# Changes to a nanobody against a DUF4440 domain-containing protein

The target was a DUF4440 domain-containing protein.

Target sequence: MEQQISELEQQRFNYLLNKQYDEFAALCDADLRYVHSSGAIDDLSSYLQKLKSGFYEYQQLDYDINQVIDMQDYVMVTGDFYAQVLVDGQPISLKNRALCIWKKRGDEFKFFMYQGTPFTK

Starting nanobody, numbered sequentially along the chain: QVQLVESGGGLVQPGGRLRLSCAASGFTFIPLLVQWYRQSPGTERELVAAIYADDGRTDYGDSVKGRFTISRDNAKTTVYLEMNSLKPEDTATYYCSAIGDDRRYWGRGTQVTVSS

Modelled complex:
């Protein structure tokens, strides 16, 4: 379970870093909820639009996973999320205490939720 | 929706001071970055100052460094530009811009004129 989730998280990041946005979308649940550390909320469609238009351009992504908790139909992942991202061309560094949820869909997992809370210094 | 409203512009003598305000309303989230830009007729829009939401880091254009200060109030609803030692070359329309996770937003601008 933990190894499989760790590989999925790495795969999610690789798709974003390599701009493989169709592959990223296929990894996501249709009901994705992405809560940015600013408080802004995307669904799958609006997040993909920002990626494909170049509004977001990820330069570096890291996730120090703390816990992977199997909740039967869902898997909860906690950890520290780090990103270097261009947002409308402006370099932004993100450091978030992050919660991710993966939803079980048959034998697969789909990325279902992200919520990050910023931390500094 | 989302609005950015600039205020505090006006006519001032060289060496004078002004404080511009950018009041944000309609946001349901905290912008990642708030910036001041300026533009004189016949020129390109120029970055003046920036303040980042995460750590409060600031950046300035070379022509204003040491004279202008960007800041944010405790409620994070208003961003200021303190302009000191104003010069005729600072004459421009000053625009507030905010970068949210969704879009870049612009205000309508406020005029600053530095003239003796």
């Amino acid at each position: 379970m933990e190894q499989q989730i760790s590989e999925l998280e790495q795969q999610r990041f690789n798709y974003l870093l390599n701009k493989q946005y169709d592959e990223f979308a296929a990894l996501c649940d249709a009901d994705l909820r992405y809560v940015h550390s600013s408080g802004a909320i995307d669904d799958l469609s609006s997040y993909l639009q920002k990626l494909k238009s170049g509004f977001y351009e990820y330069q570096q992504l890291d996730y120090d996973i703390n816990q992977v908790i199997d909740m039967q139909d869902y898997v909860m992942v906690t950890g520290d999320f780090y990103a270097q991202v261009l947002v409308d061309g402006q370099p932004i560094s993100l450091k978030n205490r992050a919660l991710c949820i993966w939803k079980k869909r048959g034998d697969e997992f789909k990325f279902f939720m992200y919520q990050g809370t910023p931390f500094t210094k | 929706q989302v609005q950015l409203v600039e205020s505090g512009g006006g006519l001032v003598q060289p060496g004078g001071r002004l404080r511009l305000s950018c009041a944000a309303s309609g946001f349901t989230f905290i912008p990642l970055l708030v910036q001041w830009y300026r533009q004189s007729p016949g020129t390109e829009r120029e970055l003046v100052a920036a303040i980042y939401a995460d750590d409060g880091r600031t950046d300035y254009g070379d022509s204003v460094k040491g004279r202008f200060t960007i800041s944010r109030d405790n409620a994070k609803t208003t961003v200021y530009l303190e302009m000191n030692s104003l010069k005729p070359e600072d004459t421009a329309t000053y625009y507030c811009s905010a970068i949210g996770d969704d879009r870049r937003y612009w205000g309508r601008g406020t005029q600053v004129t530095v003239s003796s």

All structures and binding outcomes described here were predicted by computation, and none was measured in an assay.

## Round 1: p.Arg103Gly

Against the running best, at this point the starting design, p.Arg103Gly was predicted to bind far more strongly. In the binder's CDR3, Arg103 had only grazed target Phe55, and glycine likewise just brushed target Phe55, Tyr56 and Val87. The pose shifted, however: binder Asp101 gained a hydrogen bond to the backbone of target Ser37, while binder Ile30 lost its backbone bond to target Ser38. Glycine's flexibility may have let the loop settle more comfortably. The change was carried forward.

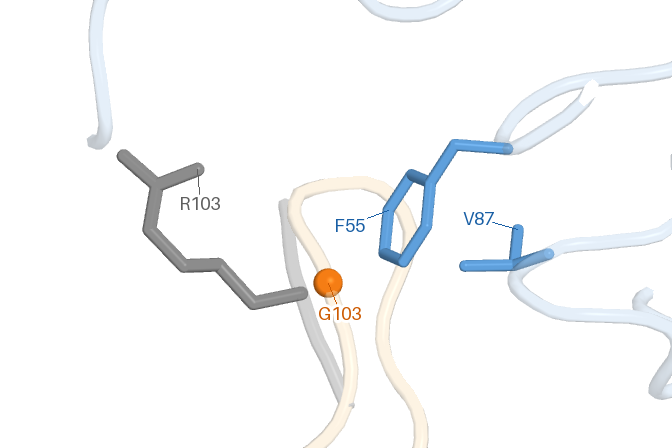
The p.Arg103Gly change, with the old binder laid onto the new pose, the old side chain gray, the new residue orange and target Phe55 and Val87 blue. In every panel, a dashed line is a polar contact in that particular model; only those that persist from model to model count as bonds in the text.

## Round 2: p.Asp102Arg + p.Gly103Ser

The predicted affinity of the p.Asp102Arg + p.Gly103Ser variant was far lower than that of the running best. Binder Asp102 had lain against target His36 and Ala40, with a hydrogen bond to Ser38 and a backbone bond to Lys50. The variant could not be placed reliably on the target. Either the charge reversal or the loss of glycine could have been responsible, and neither change was kept.

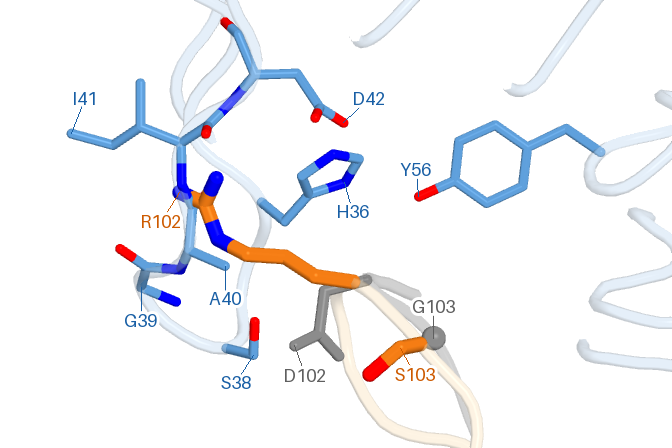
The p.Asp102Arg + p.Gly103Ser variant laid onto the earlier pose, near target His36, Ser38 and Ala40.

## Round 3: p.Gln35Lys + p.Asp102His

With p.Gln35Lys + p.Asp102His, the modelled binder greatly underperformed the running best. Gln35 in CDR1 had touched and hydrogen-bonded to target Gln90, so this pair altered polar contacts at two separate patches. No dependable pose emerged, and the effects of the two changes could not be separated. Both were dropped.

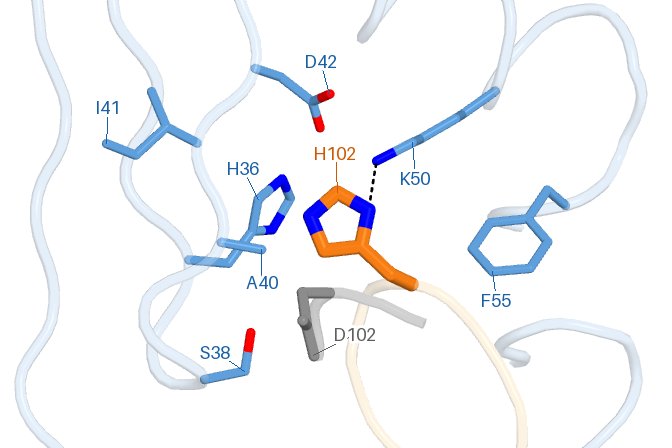
The p.Asp102His change beside target His36, Ser38, Ala40 and Lys50.

## Round 4: p.Asp102Leu

Relative to the running best, p.Asp102Leu greatly weakened the predicted association. Leucine is branched like aspartate, but its side chain has no charge and cannot hydrogen-bond to target Ser38. The binder's placement became uncertain, suggesting that this site needed polar chemistry as well as shape. Asp102 stayed.

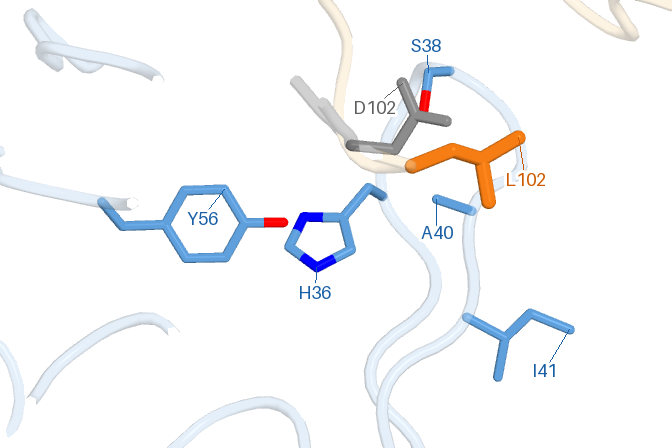
The p.Asp102Leu change beside target His36, Ser38 and Ala40.

## Round 5: p.Ile99Tyr

With p.Ile99Tyr, computed binding came out far weaker than for the running best. Ile99 in CDR3 had rested on target Val87, Gln90 and Ile92, a largely nonpolar patch of strand residues. The tyrosine variant found no convincing pose, perhaps because its long, rigid ring did not fit there. It was set aside.

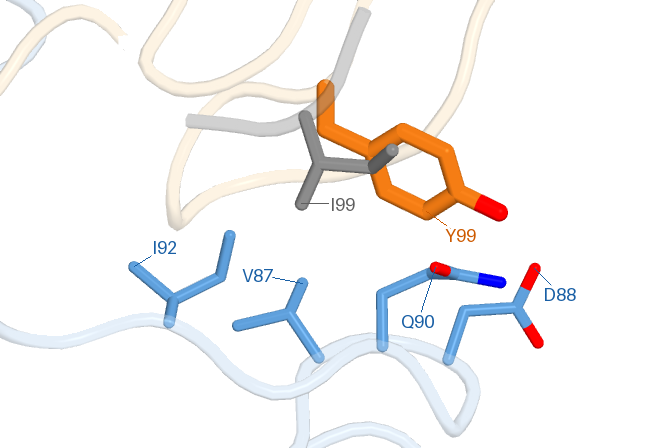
The p.Ile99Tyr change with target Val87, Asp88, Gln90 and Ile92.

## Round 6: p.Leu32Thr

Set against the running best, p.Leu32Thr gave weaker predicted binding. This CDR1 position touched target Ile92 both before and after, although binder Gln35 no longer packed against target Gln90. The smaller, more polar threonine was probably a poorer partner for an aliphatic side chain. Leu32 was retained.

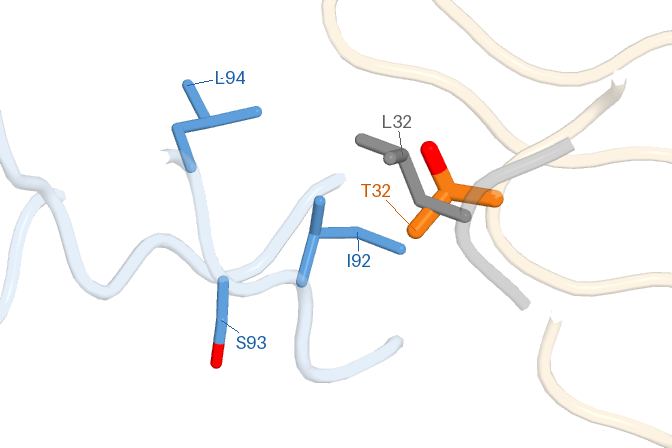
The p.Leu32Thr change with target Ile92, Ser93 and Leu94.

## Round 7: p.Asp101Arg + p.Asp102Tyr

The p.Asp101Arg + p.Asp102Tyr variant's computed affinity was far below that of the running best. Binder Asp101 had touched target His36, Ser37 and Leu94, hydrogen-bonding to Ser37 and making backbone bonds to His36 and Tyr56. Replacing both CDR3 aspartates left no trustworthy pose. The bulky residues plausibly disrupted a compact polar network, and neither was kept.

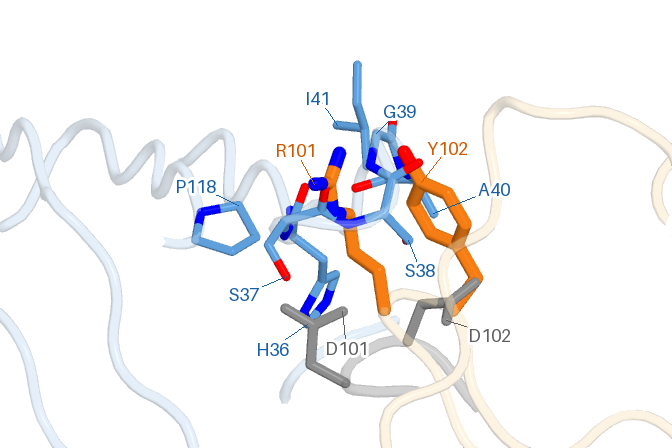
The p.Asp101Arg + p.Asp102Tyr variant laid onto the earlier pose, near target His36, Ser37, Ser38 and Ala40.

## Round 8: p.Arg104Gln

In the prediction, the p.Arg104Gln binder fell far short of the running best. Arg104 in CDR3 had lain along target Asp88 and Gln90, forming a salt bridge with Asp88. The shorter, neutral glutamine gave no reliable pose, which suggested that the charge pair was an important anchor. Arg104 stayed.

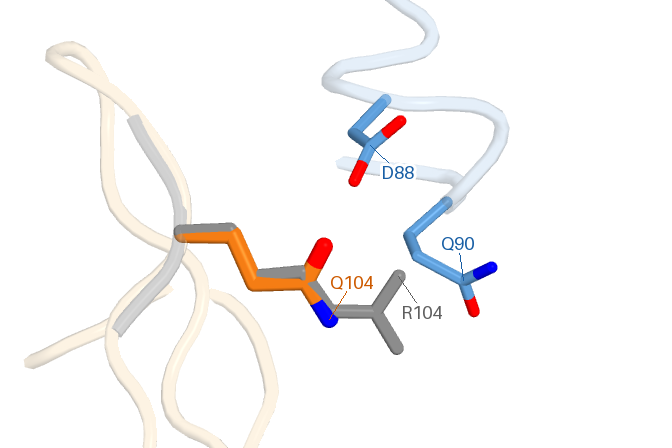
The p.Arg104Gln variant laid onto the earlier pose, with target Asp88 and Gln90.

## Round 9: p.Phe29Tyr + p.Asp54Glu

Relative to the running best, p.Phe29Tyr + p.Asp54Glu weakened the modelled association. In CDR1, Phe29 had touched only target Ser38, whereas tyrosine also reached Gly39 and Ala40. In CDR2, Glu54 rested on target Ser93, which aspartate had merely skimmed.

The pose shifted, restoring the backbone bond between binder Ile30 and target Ser38. Among the losses were the contact of binder Leu32 with target Ile92 and the bond from binder Asp101 to the backbone of target Ser37. These may have outweighed the gains, and the pair was not adopted.

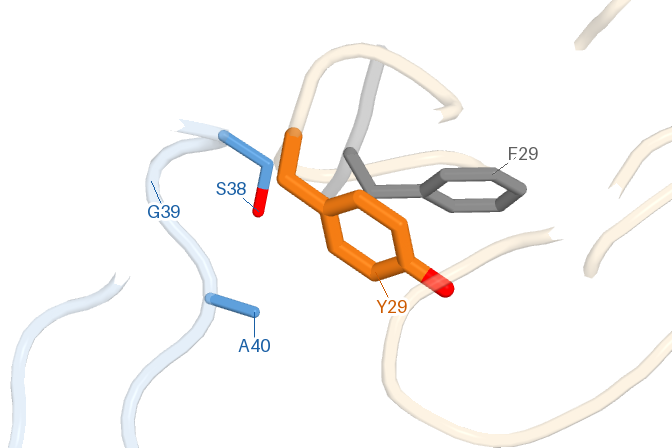
The p.Phe29Tyr change, with the old binder laid onto the new pose, beside target Ser38, Gly39 and Ala40.

## Round 10: p.Thr28Leu

With p.Thr28Leu, predicted binding came out about equal to that of the running best. Thr28 in CDR1 had scarcely reached target Ser38, and leucine made no consistent contact. The position seemed peripheral, and threonine remained.

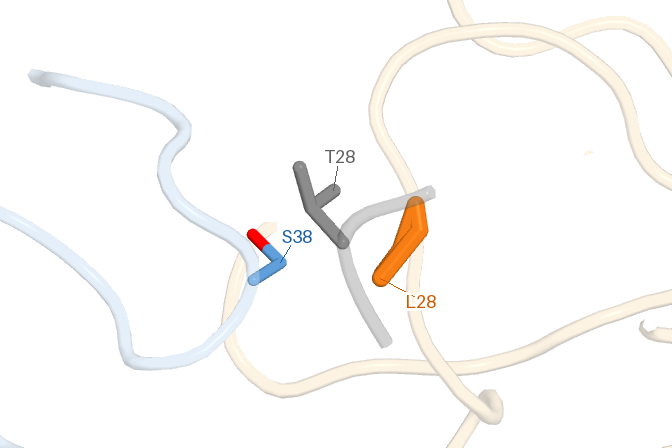
The p.Thr28Leu change near target Ser38.

## Round 11: p.Tyr52Val

Compared with the running best, p.Tyr52Val was predicted to bind far more weakly. Tyr52 in CDR2 had only brushed target Pro91, yet the valine variant lacked a credible pose. So faint a contact did not explain the loss, although the ring may have supported the binder's own loops. Tyr52 was kept.

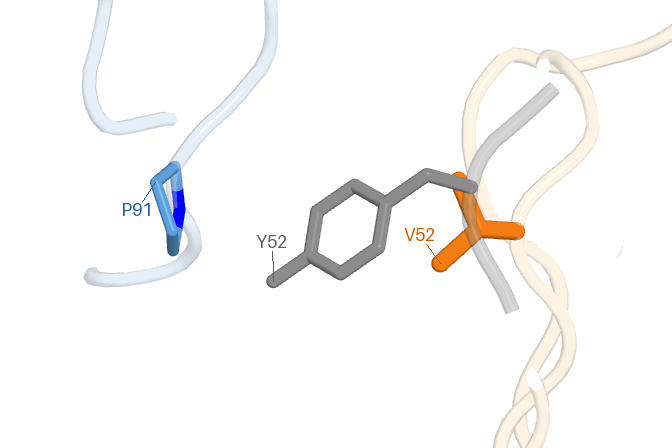
The p.Tyr52Val change near target Pro91.

## Round 12: p.Ile99Leu

The p.Ile99Leu variant's expected affinity was higher than that of the running best. Leucine kept the contacts with target Val87 and Gln90, gave up Ile92 and reached Phe55 and Asp88. Since leucine and isoleucine are equal in size, the position of the branch probably mattered.

The pose moved again. Binder Phe29 regained target Gly39 and Ala40, and binder Ile30 regained its backbone bond to target Ser38, while binder Leu32 and Leu33 left target Ile92. This variant, carrying Leu99 and Gly103, became the running best.

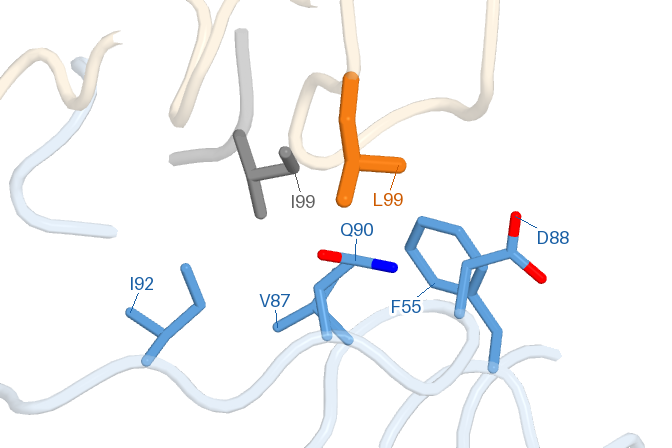
The p.Ile99Leu change among target Phe55, Val87, Asp88, Gln90 and Ile92.

## Round 13: p.Gly103Ile

As modelled, the p.Gly103Ile binder performed far worse than the running best. Isoleucine made only the same glancing contact with target Phe55 as glycine had, and binder Asp101 lost a hydrogen bond to target Tyr56. A β-branched residue may have constrained CDR3 without adding useful packing. Gly103 stayed.

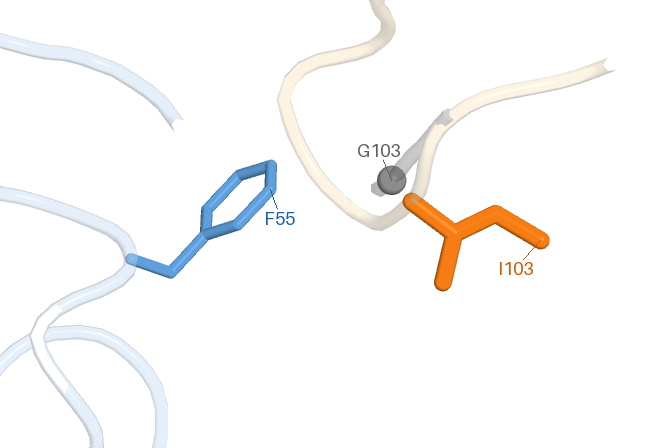
The p.Gly103Ile change near target Phe55.

## Round 14: p.Asp101Gly

Relative to the running best, p.Asp101Gly sharply weakened the computed association. By now binder Asp101 occupied the site earlier held by its neighbour Asp102. It lay against target His36 and Ala40, hydrogen-bonded to Ser38 and Tyr56, and made a backbone bond to Lys50. With glycine the pose became uncertain, probably because the carboxylate had helped fix the loop to the target. The change was discarded.

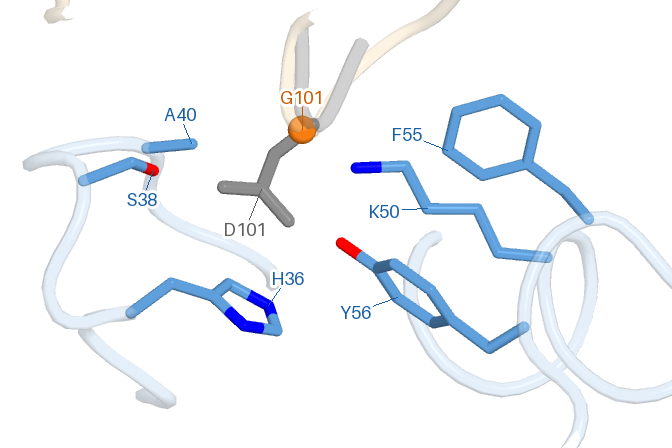
The p.Asp101Gly change among target His36, Ser38, Ala40, Lys50 and Tyr56.

## Round 15: p.Gly103Asn

With p.Gly103Asn, modelled binding came out much weaker than for the running best. Asparagine, like glycine, hardly met target Phe55. Binder Leu32 gained contact with target Ile92 as binder Tyr52 lost it, and binder Leu99 left target Asp88. Charged, nonpolar and neutral polar residues had now all fared worse than glycine at position 103, pointing to a need for backbone freedom or minimal bulk. Glycine remained.

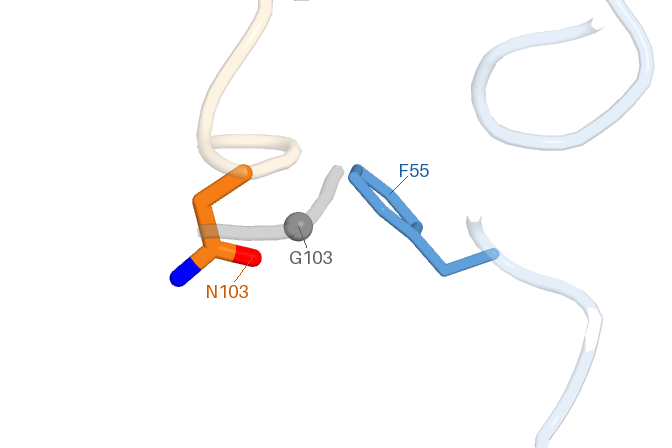
The p.Gly103Asn change near target Phe55.

## Round 16: p.Phe29Tyr + p.Asp54Ile

Against the running best, p.Phe29Tyr + p.Asp54Ile gave stronger predicted binding. Binder Tyr29 covered target Ser38, Gly39 and Ala40, just as phenylalanine had. At binder position 54, a faint touch on target Ser93 gave way to packing against Pro118, while binder Leu99 lost its contact with target Asp88.

The nonpolar pairing of isoleucine and proline was a plausible source of the gain. Neither change was tested alone, however, and round 9 had used a different background, so the credit could not be assigned. Both were carried forward.

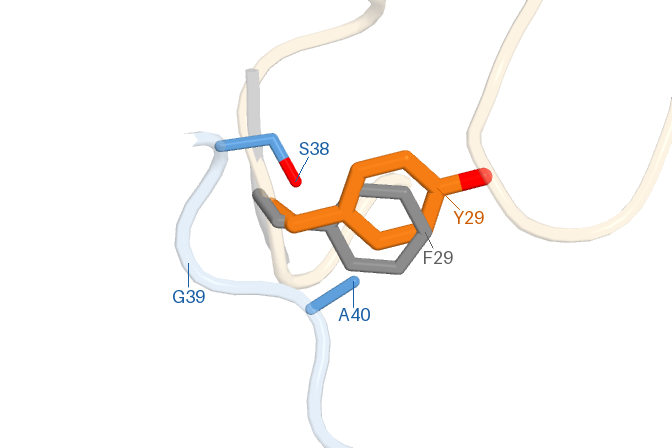
The p.Phe29Tyr change beside target Ser38, Gly39 and Ala40.

## Round 17: p.Tyr29Lys + p.Leu99Tyr

The predicted affinity of the p.Tyr29Lys + p.Leu99Tyr variant was much lower than that of the running best. A flexible, charged chain replaced the ring over target Ser38, Gly39 and Ala40, and a bulky ring replaced the leucine against target Phe55, Val87 and Gln90. No dependable pose resulted. This echoed the tyrosine in round 5, though lysine may also have contributed. Neither change was kept.

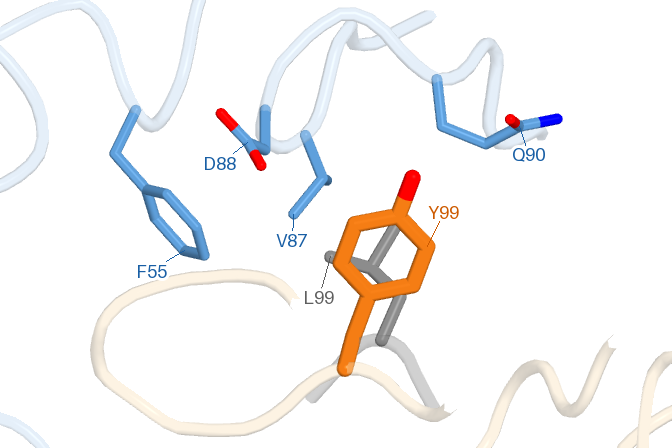
The p.Leu99Tyr change, with the variant laid onto the earlier pose, near target Phe55, Val87, Asp88 and Gln90.

## The resulting design

The best design overall came from round 16 and carried p.Phe29Tyr + p.Asp54Ile + p.Ile99Leu + p.Arg103Gly. It was predicted to bind far more strongly than the starting nanobody, with a confidently modelled interface.

Final sequence: QVQLVESGGGLVQPGGRLRLSCAASGFTYIPLLVQWYRQSPGTERELVAAIYAIDGRTDYGDSVKGRFTISRDNAKTTVYLEMNSLKPEDTATYYCSALGDDGRYWGRGTQVTVSS

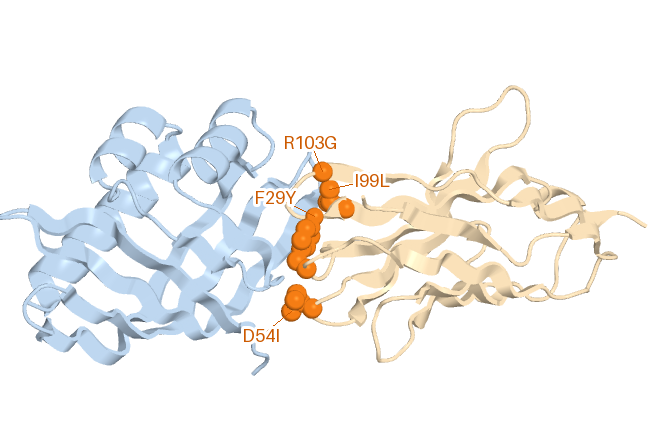
The whole final complex, with the target pale blue, the binder pale orange and the side chains that differ from the start as orange spheres.

## What the predictions favoured

The predictions favoured a polar anchor in CDR3. In the final pose, binder Asp101 sat against target His36 and Ala40 and bonded to Ser38, Lys50 and Tyr56. In an earlier pose, binder Asp102 and Arg104, the latter paired with target Asp88, had also been costly to replace. Beside this anchor, the preferred residues were glycine at position 103 and leucine at position 99, which met target Phe55, Val87 and Gln90.

Around CDR3, the favoured binder placed an aromatic residue 29 over target Ser38 to Ala40, with a backbone bond from its Ile30 to target Ser38. Its Leu32 and Leu33 covered the patch formed by target Val87, Gln90 and Ile92, and its Tyr52 hydrogen-bonded to target Gln90. Binder Ile54 against target Pro118 was favoured together with Tyr29, whereas position 28 appeared tolerant.

The predictions disfavoured removing the binder's charged side chains at positions 101, 102 and 104, adding a side chain at 103, placing tyrosine at 99, and shrinking Leu32 to threonine or Tyr52 to valine.